User: A leucine, met by both a strand and a helix of the binder, marks this site on biotin--[acetyl-CoA-carboxylase] ligase from Clostridiales bacterium.

The target is: MLSKEIKTKILGQTCIEFSEINSTQKYIHTQINENNIKNGTVVIADVQTDAIGTHGRKWYTNKDNIAFSLYMEINKNVKKLEGLTYKIAEILVQIFQEKYNIKLEIKKPNDLIYKGKKVGGILTETKLHNEEVKYLVIGIGINITKQKFQEEIKDIATSIEDEFNVQIDRTFIITEFCNRFEEEILKIK

The starting 66-residue minibinder is: QRYILNVFDLHRGDDDDDEIFLYLEDDDGKVRKMKVKGSELTADLLIDILKNPENYDWEDYDGRIR

Backbone model:
């Protein structure tokens, strides 16, 4: 759920929540293909059974992890959007630093890291026509709750609650991300 | 002519570089795909692909773009 005090004009004004779905990213693409999606739609899942970026491995998340995708119509030259994934990562790092005094690092533009272990990831997908990006589909996953990672990845992945004694407000993080990201997109001429 | 190019920024494979599939759809709905390393994916590359798609090695793709 997003906060009712969200400050955006468009992003997050339509919010769809699932207790369980295959993938928030896949859901958005299906709705695009059926011409059944509103600009600014945010899709949130408690559990994803087939999250994008897994290679035949399933991650069973619980309702306290962050898993969401957004759809945003945009009409910008693709050159203006270089570095967008890194900017998204920076926004998330800033939110965790400011709200919880948790310092995350960015590895490559799309991995959130703590002490060398992956805490989250960002997936940015675009559709282009004649050098212009028509829309963005952005997926964000952050490991919040304590969990037993599979043996193959336990040395390379972690969660916020495995590393910190803190209770994370998931609604705040997603809402504040929407606020800051819409501001960044509006600054692009 | 109309071309649609989907860019996926996914981490898949070894630690040296990521491989991403790009999808090109023409006006009649046919889709082709190619692989690109994430480190090489720039706006200039995307523009060149859209302008000169024949200069790249495509595979036919009979599924829907994600």
């Amino acid at each position: 759920m997003l906060s009712k005090e969200i400050k955006t004009k468009i992003l997050g004004q339509t919010c769809i929540e699932f207790s369980e779905i295959n993938s928030t990213q896949k859901y958005i693409h299906t709705q695009i293909n059926e011409n059944n999606i509103k600009n600014g739609t945010v899709v949130i899942a408690d559990v994803q059974t087939d999250a994008i970026g897994t290679h035949g491995r399933k991650w069973y998340t619980n309702k306290d992890n962050i898993a969401f995708s957004l759809y945003m119509e945009i009409n910008k030259n693709v050159k203006k959007l270089e570095g967008l994934t890194y900017k998204i990562a920076e926004i998330l790092v800033q939110i965790f630093q400011e709200k919880y005094n948790i310092k995350l690092e960015i590895k490559k533009p799309n991995d959130l890291i703590y002490k060398g272990k992956k805490v989250g990831g960002i997936l940015t997908e675009t559709k282009l026509h004649n050098e212009e990006v028509k829309y963005l589909v952005i997926g964000i996953g952050i490991n919040i709750t304590k969990q037993k990672f599979q043996e193959e990845i336990k040395d390379i992945a972690t969660s916020i609650e495995d590393e910190f004694n803190v209770q994370i407000d998931r609604t705040f993080i997603i809402t504040e991300f929407c606020n800051r990201f819409e501001e960044e997109i509006l600054k692009i001429k | 002519q109309r071309y649609i190019l989907n860019v996926f920024d996914l981490h898949r494979g070894d630690d040296d570089d990521d491989e991403i599939f790009l999808y090109l759809e023409d006006d009649d709905g046919k889709v082709r795909k190619m692989k690109v390393k994430g480190s090489e994916l720039t706006a200039d590359l995307l523009i060149d692909i859209l302008k000169n798609p024949e200069n790249y090695d495509w595979e036919d793709y009979d599924g829907r773009i994600r």

How do they fit together?

Reply: Every structure and outcome here is computed, with none measured by experiment. That leucine is target Leu128. Binder Leu5 and Val7 pair backbone to backbone with target Leu128 and Thr126. From the binder's helix, Leu46 and Leu50 cover target Leu128, Ala43 and Ile47 rest against target Val78 and Lys79, and Asp44 and Lys51 form salt bridges with target Lys79 and Glu131, respectively.

User: Call the best design so far the template. Binder Arg2 lies against target His129, Phe8 against Glu125, and Arg12 grazes His55. Is Arg2→Asp/Phe8→Glu/Arg12→Leu expected to increase affinity?

Reply: Yes, an increase is expected, and this becomes the template. Asp2 hydrogen-bonds to target His129, Leu12 meets target Glu82, and Glu8 makes little contact. Binder Leu10 also gains backbone pairing with target Thr124. That longer pairing may help, but no single replacement can take the credit.

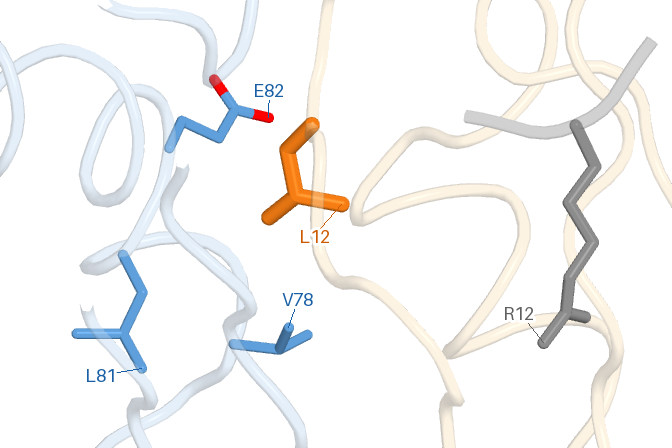
Arg12→Leu near target Val78, Leu81 and Glu82, with the old binder laid onto the new pose, the old side chain gray, the new orange and target residues blue. These views use one predicted model apiece and draw its polar contacts as dashes; only those that persist from model to model count as bonds in the text.

User: Binder Leu10 contacts target Thr85, Thr124 and Thr126; Ala43 contacts Val78, Lys79 and Glu82; Leu50 covers Leu128. How does Leu10→Glu/Ala43→Ile/Leu50→Phe rank against the template?

Reply: The template is predicted to bind far more strongly, and stays. The variant cannot be placed reliably. Added charge or bulk may disrupt the packing, though this step cannot separate them.

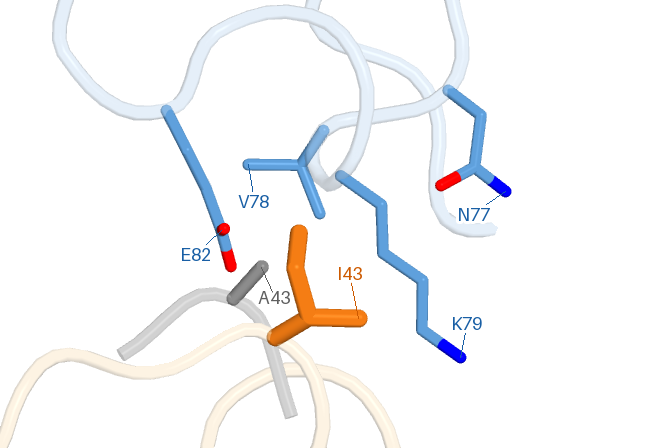
Ala43→Ile laid onto the earlier pose, beside target Val78, Lys79 and Glu82.

User: Binder Val7 pairs with and leans on target Thr126. What happens with Val7→Asn?

Reply: Predicted binding deteriorates, so valine stays. Asn7 hydrogen-bonds to Thr126, but the backbone pairing there goes, the binder shifts, and its Leu50 leaves target Leu128. Valine's branched, strand-favoring side chain probably keeps this segment aligned.

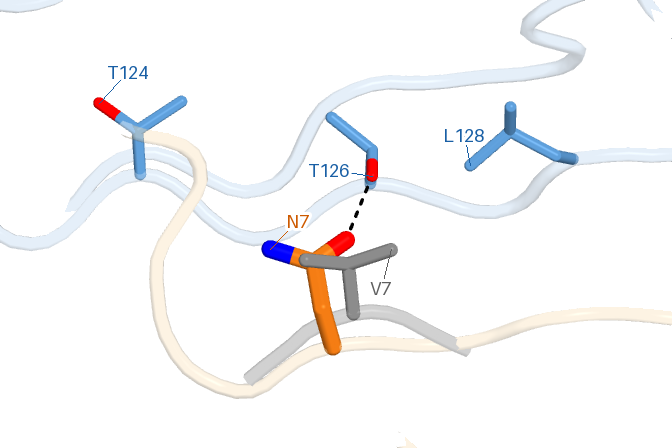
Val7→Asn beside target Thr124, Thr126 and Leu128.

User: Binder Asp2 hydrogen-bonds to target His129, and Arg66 forms a salt bridge with target Glu125. Is Asp2→Thr/Arg66→Gln expected to raise affinity?

Reply: No; a decrease is expected, and neither is kept. Thr2 only brushes His129, while Gln66 skims target Lys26, His29 and Glu125. Losing either polar interaction could explain it.

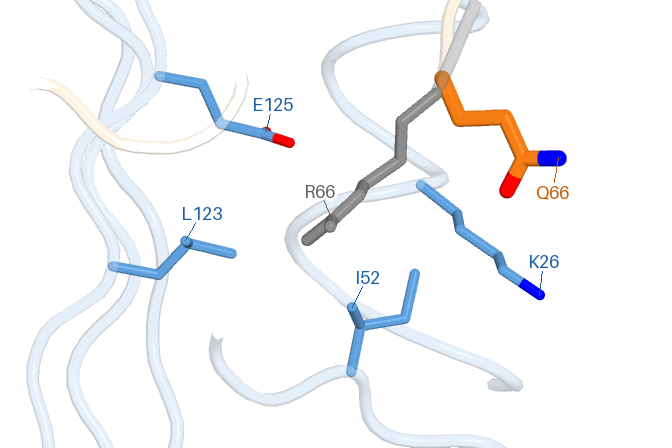
Arg66→Gln among target Lys26, Ile52, Leu123 and Glu125.

User: Binder Ile47 nestles against target Val78, Lys79 and Glu131. Which binds more strongly, Ile47→Glu or the template?

Reply: The template, by a large predicted margin, so it stays. No dependable pose emerges. A carboxylate probably suits neither the nonpolar Val78 nor the negative Glu131.

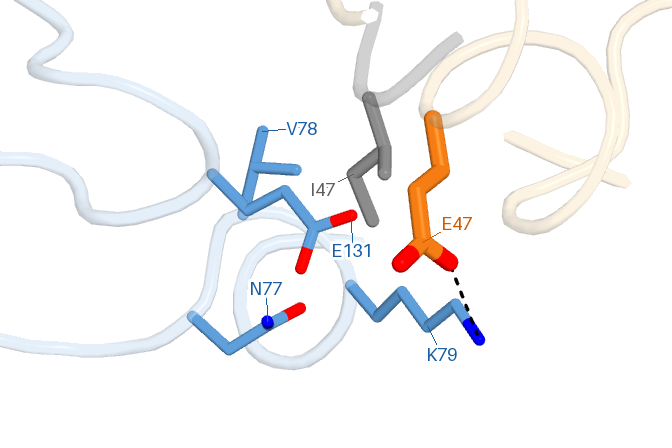
Ile47→Glu beside target Val78, Lys79 and Glu131.

User: Binder Asp14 rests on target Pro109, while Phe21, in the binder's second strand, has no lasting target contact. What happens with Asp14→Ser/Phe21→Pro?

Reply: Modelled binding improves, and both join the template. Ser14 only grazes Pro109, binder Asp16 now lies against it, and binder Glu8 approaches the like-charged target Glu125. These contacts do not clearly explain the gain.

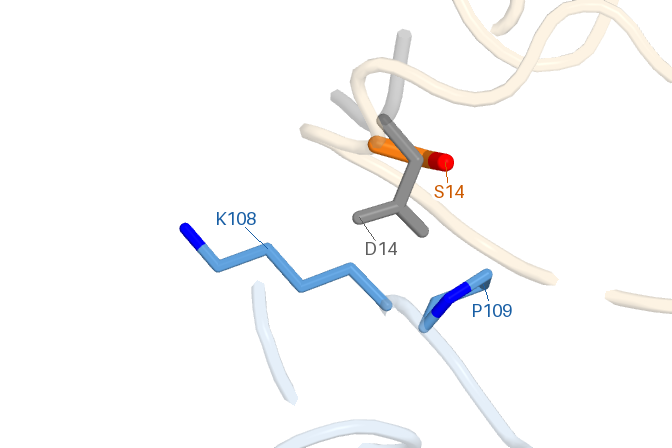
Asp14→Ser near target Lys108 and Pro109.

User: Binder Leu10 makes backbone hydrogen bonds to target Thr85 and Thr124 and fits against Thr124 and Thr126. Is Leu10→Gln expected to increase affinity?

Reply: No; a decrease is expected, so leucine stays. Gln10 keeps both bonds but loses the packing against Thr124, and binder Val7 stops leaning on Thr126. The threonines' methyl groups seem to prefer a nonpolar neighbor.

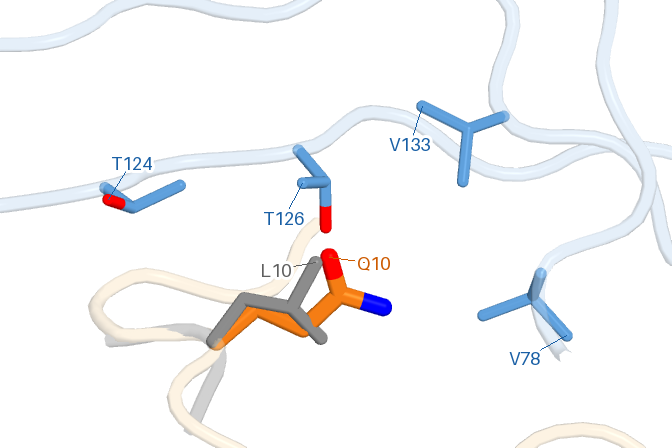
Leu10→Gln among target Val78, Thr124, Thr126 and Val133.

User: Binder Ile4 touches target Lys127, Glu8 is near Glu125, and His11 touches Pro109 and hydrogen-bonds to Asn110. How does Ile4→Asp/Glu8→Ser/His11→Pro rank against the template?

Reply: They look equivalent in the predictions, and the template is unchanged. Asp4 gains a salt bridge with target Lys127 and a hydrogen bond to His129, while Ser8 and Pro11 hardly reach the target. Gains and losses may cancel.

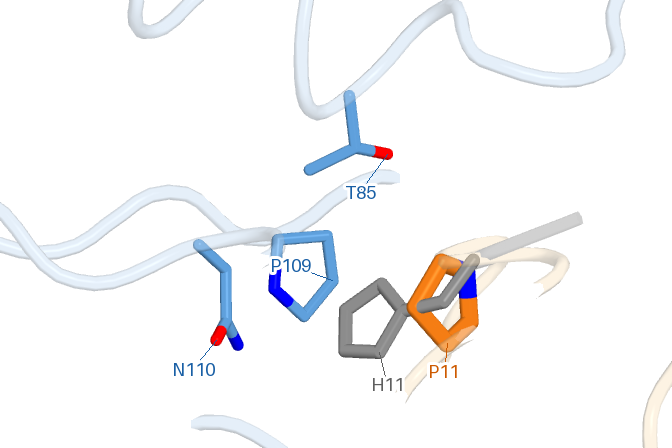
His11→Pro near target Thr85, Pro109 and Asn110.

User: Binder Ala43 sits against target Val78, Lys79 and Glu82. What happens with Ala43→His?

Reply: Predicted binding deteriorates sharply, so alanine stays. There is no trustworthy pose to inspect, but the ring is probably too large where the helix comes so close to the target.

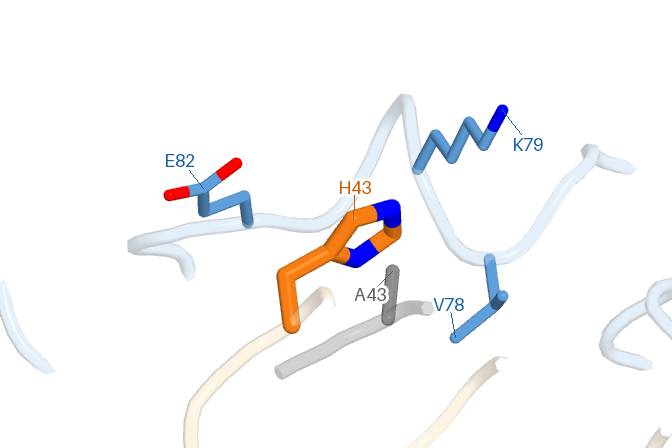
Ala43→His beside target Val78, Lys79 and Glu82.

User: Asn6, on the binder's first strand, brushes target Thr126 and Lys127. Is Asn6→Glu expected to raise affinity?

Reply: No; no change is expected, and it is not kept. Glu6 lies along Lys127 without forming a salt bridge, so the opposite charges apparently add little.

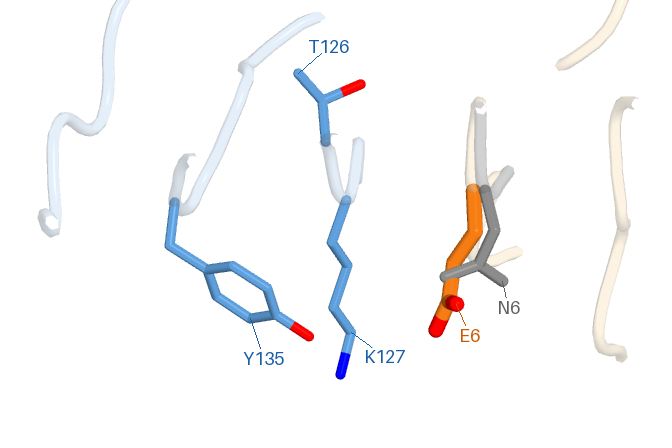
Asn6→Glu near target Thr126, Lys127 and Tyr135.

User: Binder Val7 pairs with and rests on target Thr126, and Glu8 neighbors target Glu125. Which binds more strongly, Val7→Gln/Glu8→Gln or the template?

Reply: The template is predicted to be much stronger, and remains. Gln7 keeps the backbone bond but loses the packing, and Gln8 makes scant contact. The binder moves, breaking the bond from its His11 to target Asn110. Given Val7→Asn, losing valine is the likelier cause, though this step does not isolate it.

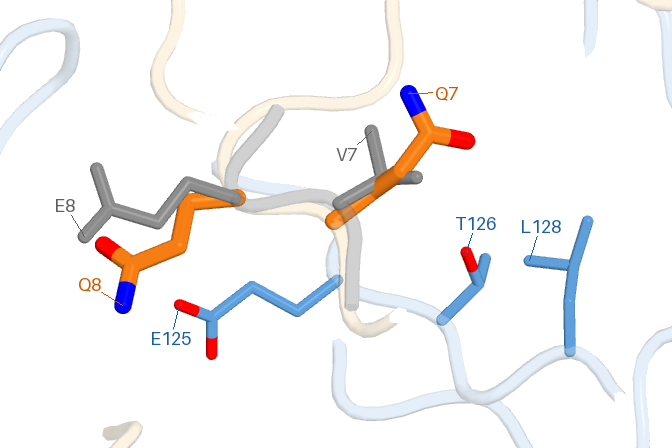
Val7→Gln/Glu8→Gln beside target Glu125, Thr126 and Leu128.

User: In the binder's loop, Asp9 touches target Leu123, and His11 engages target Pro109 and Asn110. What happens with Asp9→Ile/His11→Gln?

Reply: Computed binding deteriorates, and neither is kept. Ile9 pairs with the backbone of target Thr124, and Gln11 bonds to that of target Tyr86 while still touching Pro109. The Leu123 and Asn110 contacts go, but why the exchange is unfavorable is unclear.

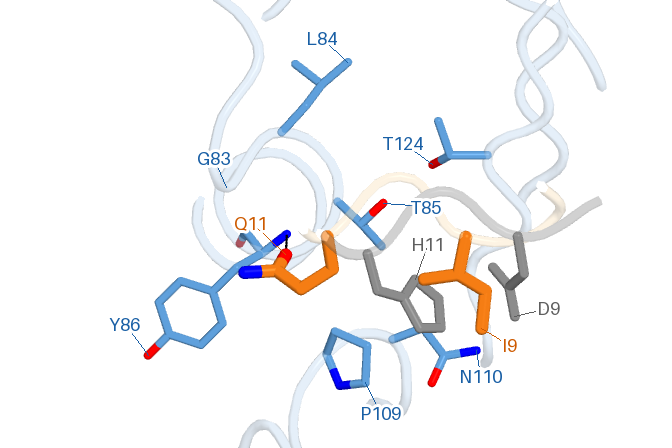
Asp9→Ile/His11→Gln near target Tyr86, Pro109, Asn110 and Thr124.

User: Binder Asp2 bonds to target His129, Leu10 engages Thr85, Thr124 and Thr126, and Ser14 grazes Pro109. Is Asp2→Ser/Leu10→Lys/Ser14→Met expected to increase affinity?

Reply: No; a large decrease is expected, so the template holds. The binder repositions: Ser2 loses the hydrogen bond, Lys10 merely skims target Leu123, and Met14 finds no stable partner. Losing Leu10 plausibly contributes, as with Leu10→Gln, but the other replacements may too.

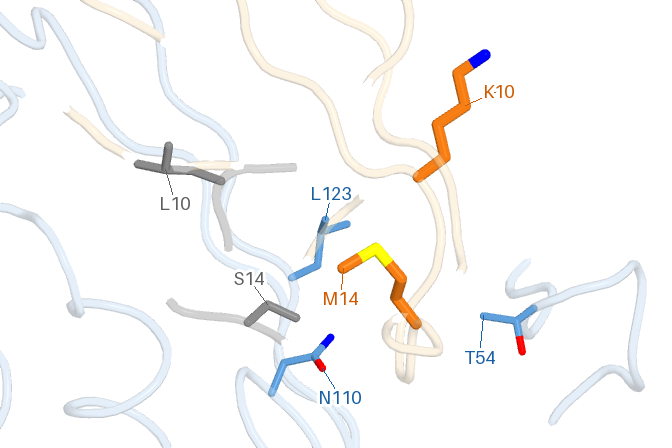
Leu10→Lys/Ser14→Met near target Thr54, Asn110 and Leu123, with the old binder laid onto the new pose.

User: Binder Glu8 sits near the negative charge of target Glu125. How does Glu8→His rank against the template?

Reply: Neither is predicted to be stronger, so glutamate stays. His8 hydrogen-bonds to Glu125 and binder Arg66 to target His29, while binder Asp16 leaves target Pro109. The new bonds may merely replace bonds to water.

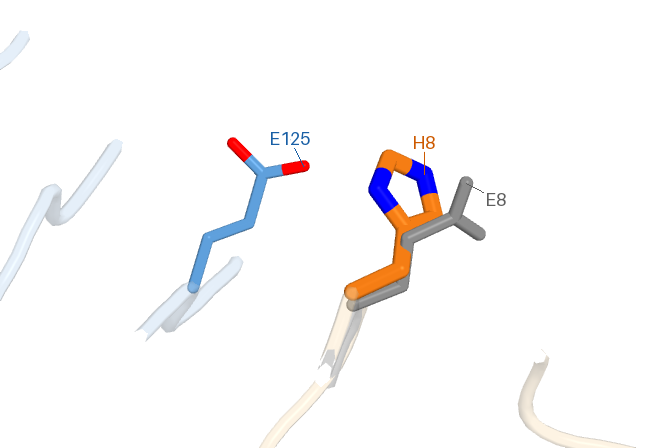
Glu8→His beside target Glu125.

User: Binder His11 rests on target Pro109 and Asn110, hydrogen-bonding to the latter. What happens with His11→Lys?

Reply: Predicted binding improves, and lysine enters the template. Lys11 keeps only the Pro109 contact, but binder Asp9 now bonds to the backbone of target Thr124, and binder Glu8 no longer crowds target Glu125. The benefit may come from the loop settling differently.

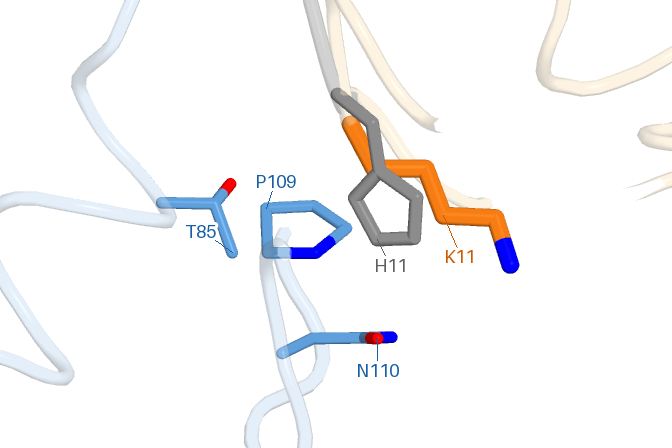
His11→Lys near target Thr85, Pro109 and Asn110.

User: Binder Asn6 lightly touches target Thr126 and Lys127. Is Asn6→Tyr expected to raise affinity?

Reply: Yes, an increase is expected, and it is carried forward. Tyr6 lies against Lys127, although binder Arg66 loses its salt bridge with target Glu125. Glutamate reaches the same lysine without benefit, so the aromatic ring probably covers its hydrocarbon stem better.

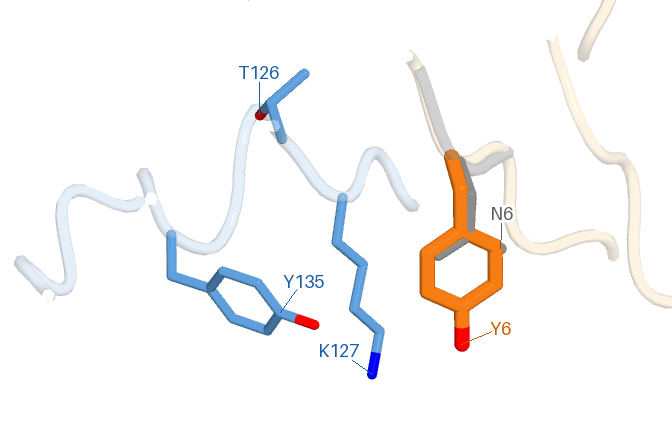
Asn6→Tyr near target Thr126, Lys127 and Tyr135.

User: Binder Glu8 now skims target Leu123, Thr124 and Glu125, and Ile47 sits against target Val78, Lys79 and Glu131. Which binds more strongly, Glu8→His/Ile47→Asp or the template?

Reply: The template is predicted to bind more strongly, and stays. His8 bonds to Glu125, while Asp47 retains just a faint contact with Glu131. Since Glu8→His alone looks neutral on an earlier template, the lost isoleucine packing is the likely cause.

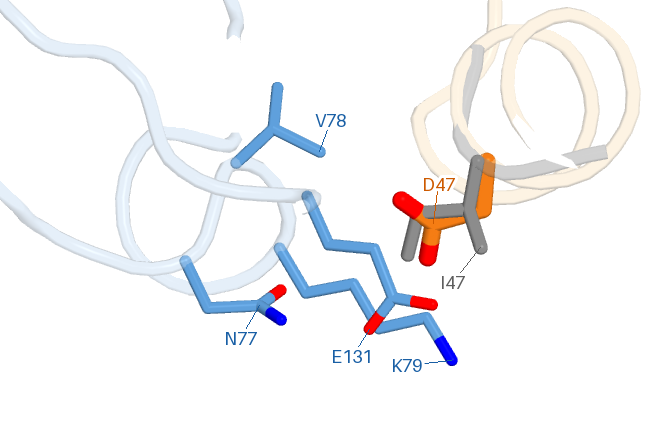
Ile47→Asp beside target Val78, Lys79 and Glu131.

User: Which design is best overall?

Reply: The one carrying Arg2→Asp/Asn6→Tyr/Phe8→Glu/His11→Lys/Arg12→Leu/Asp14→Ser/Phe21→Pro. It is predicted to bind far better than the start, with a confidently modelled interface.

Its sequence is: QDYILYVEDLKLGSDDDDEIPLYLEDDDGKVRKMKVKGSELTADLLIDILKNPENYDWEDYDGRIR

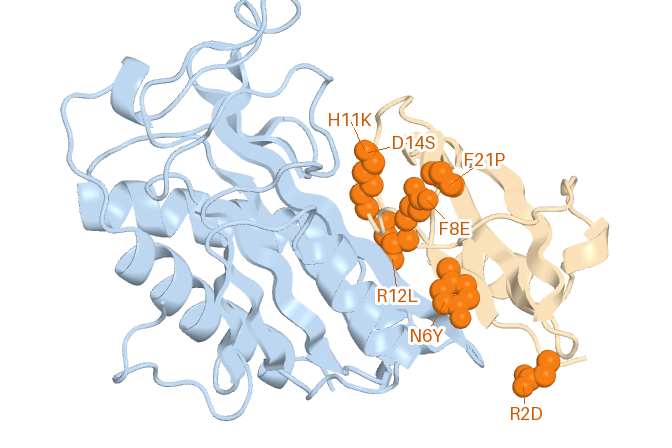
The whole final complex, with the target pale blue, the binder pale orange and side chains that differ from the start as orange spheres.

User: What does this target want from a binder?

Reply: The predictions favor backbone pairing from binder Leu5, Val7 and Leu10 to target Leu128, Thr126 and Thr124, with nonpolar side chains at binder positions 7 and 10 and an aromatic ring at 6 against target Lys127.

On the binder's helix, they favor a small residue at 43 and a hydrophobic one at 47, facing target Val78 and Lys79. Binder Leu46 and Leu50 cover target Leu128, and the salt bridges from binder Asp44 and Lys51 persist, though none of these four is tested alone.

In the binder's loops, lysine is favored over histidine at 11, beside target Pro109. Binder Asp2 at target His129 and binder Leu12 at target Glu82 have support only in combination, while position 8 accepts glutamate or histidine about equally.

The predictions argue against polar replacements at binder positions 7 and 10, bulk at 43 and negative charge at 47. An extra hydrogen bond or salt bridge does not by itself ensure better predicted binding.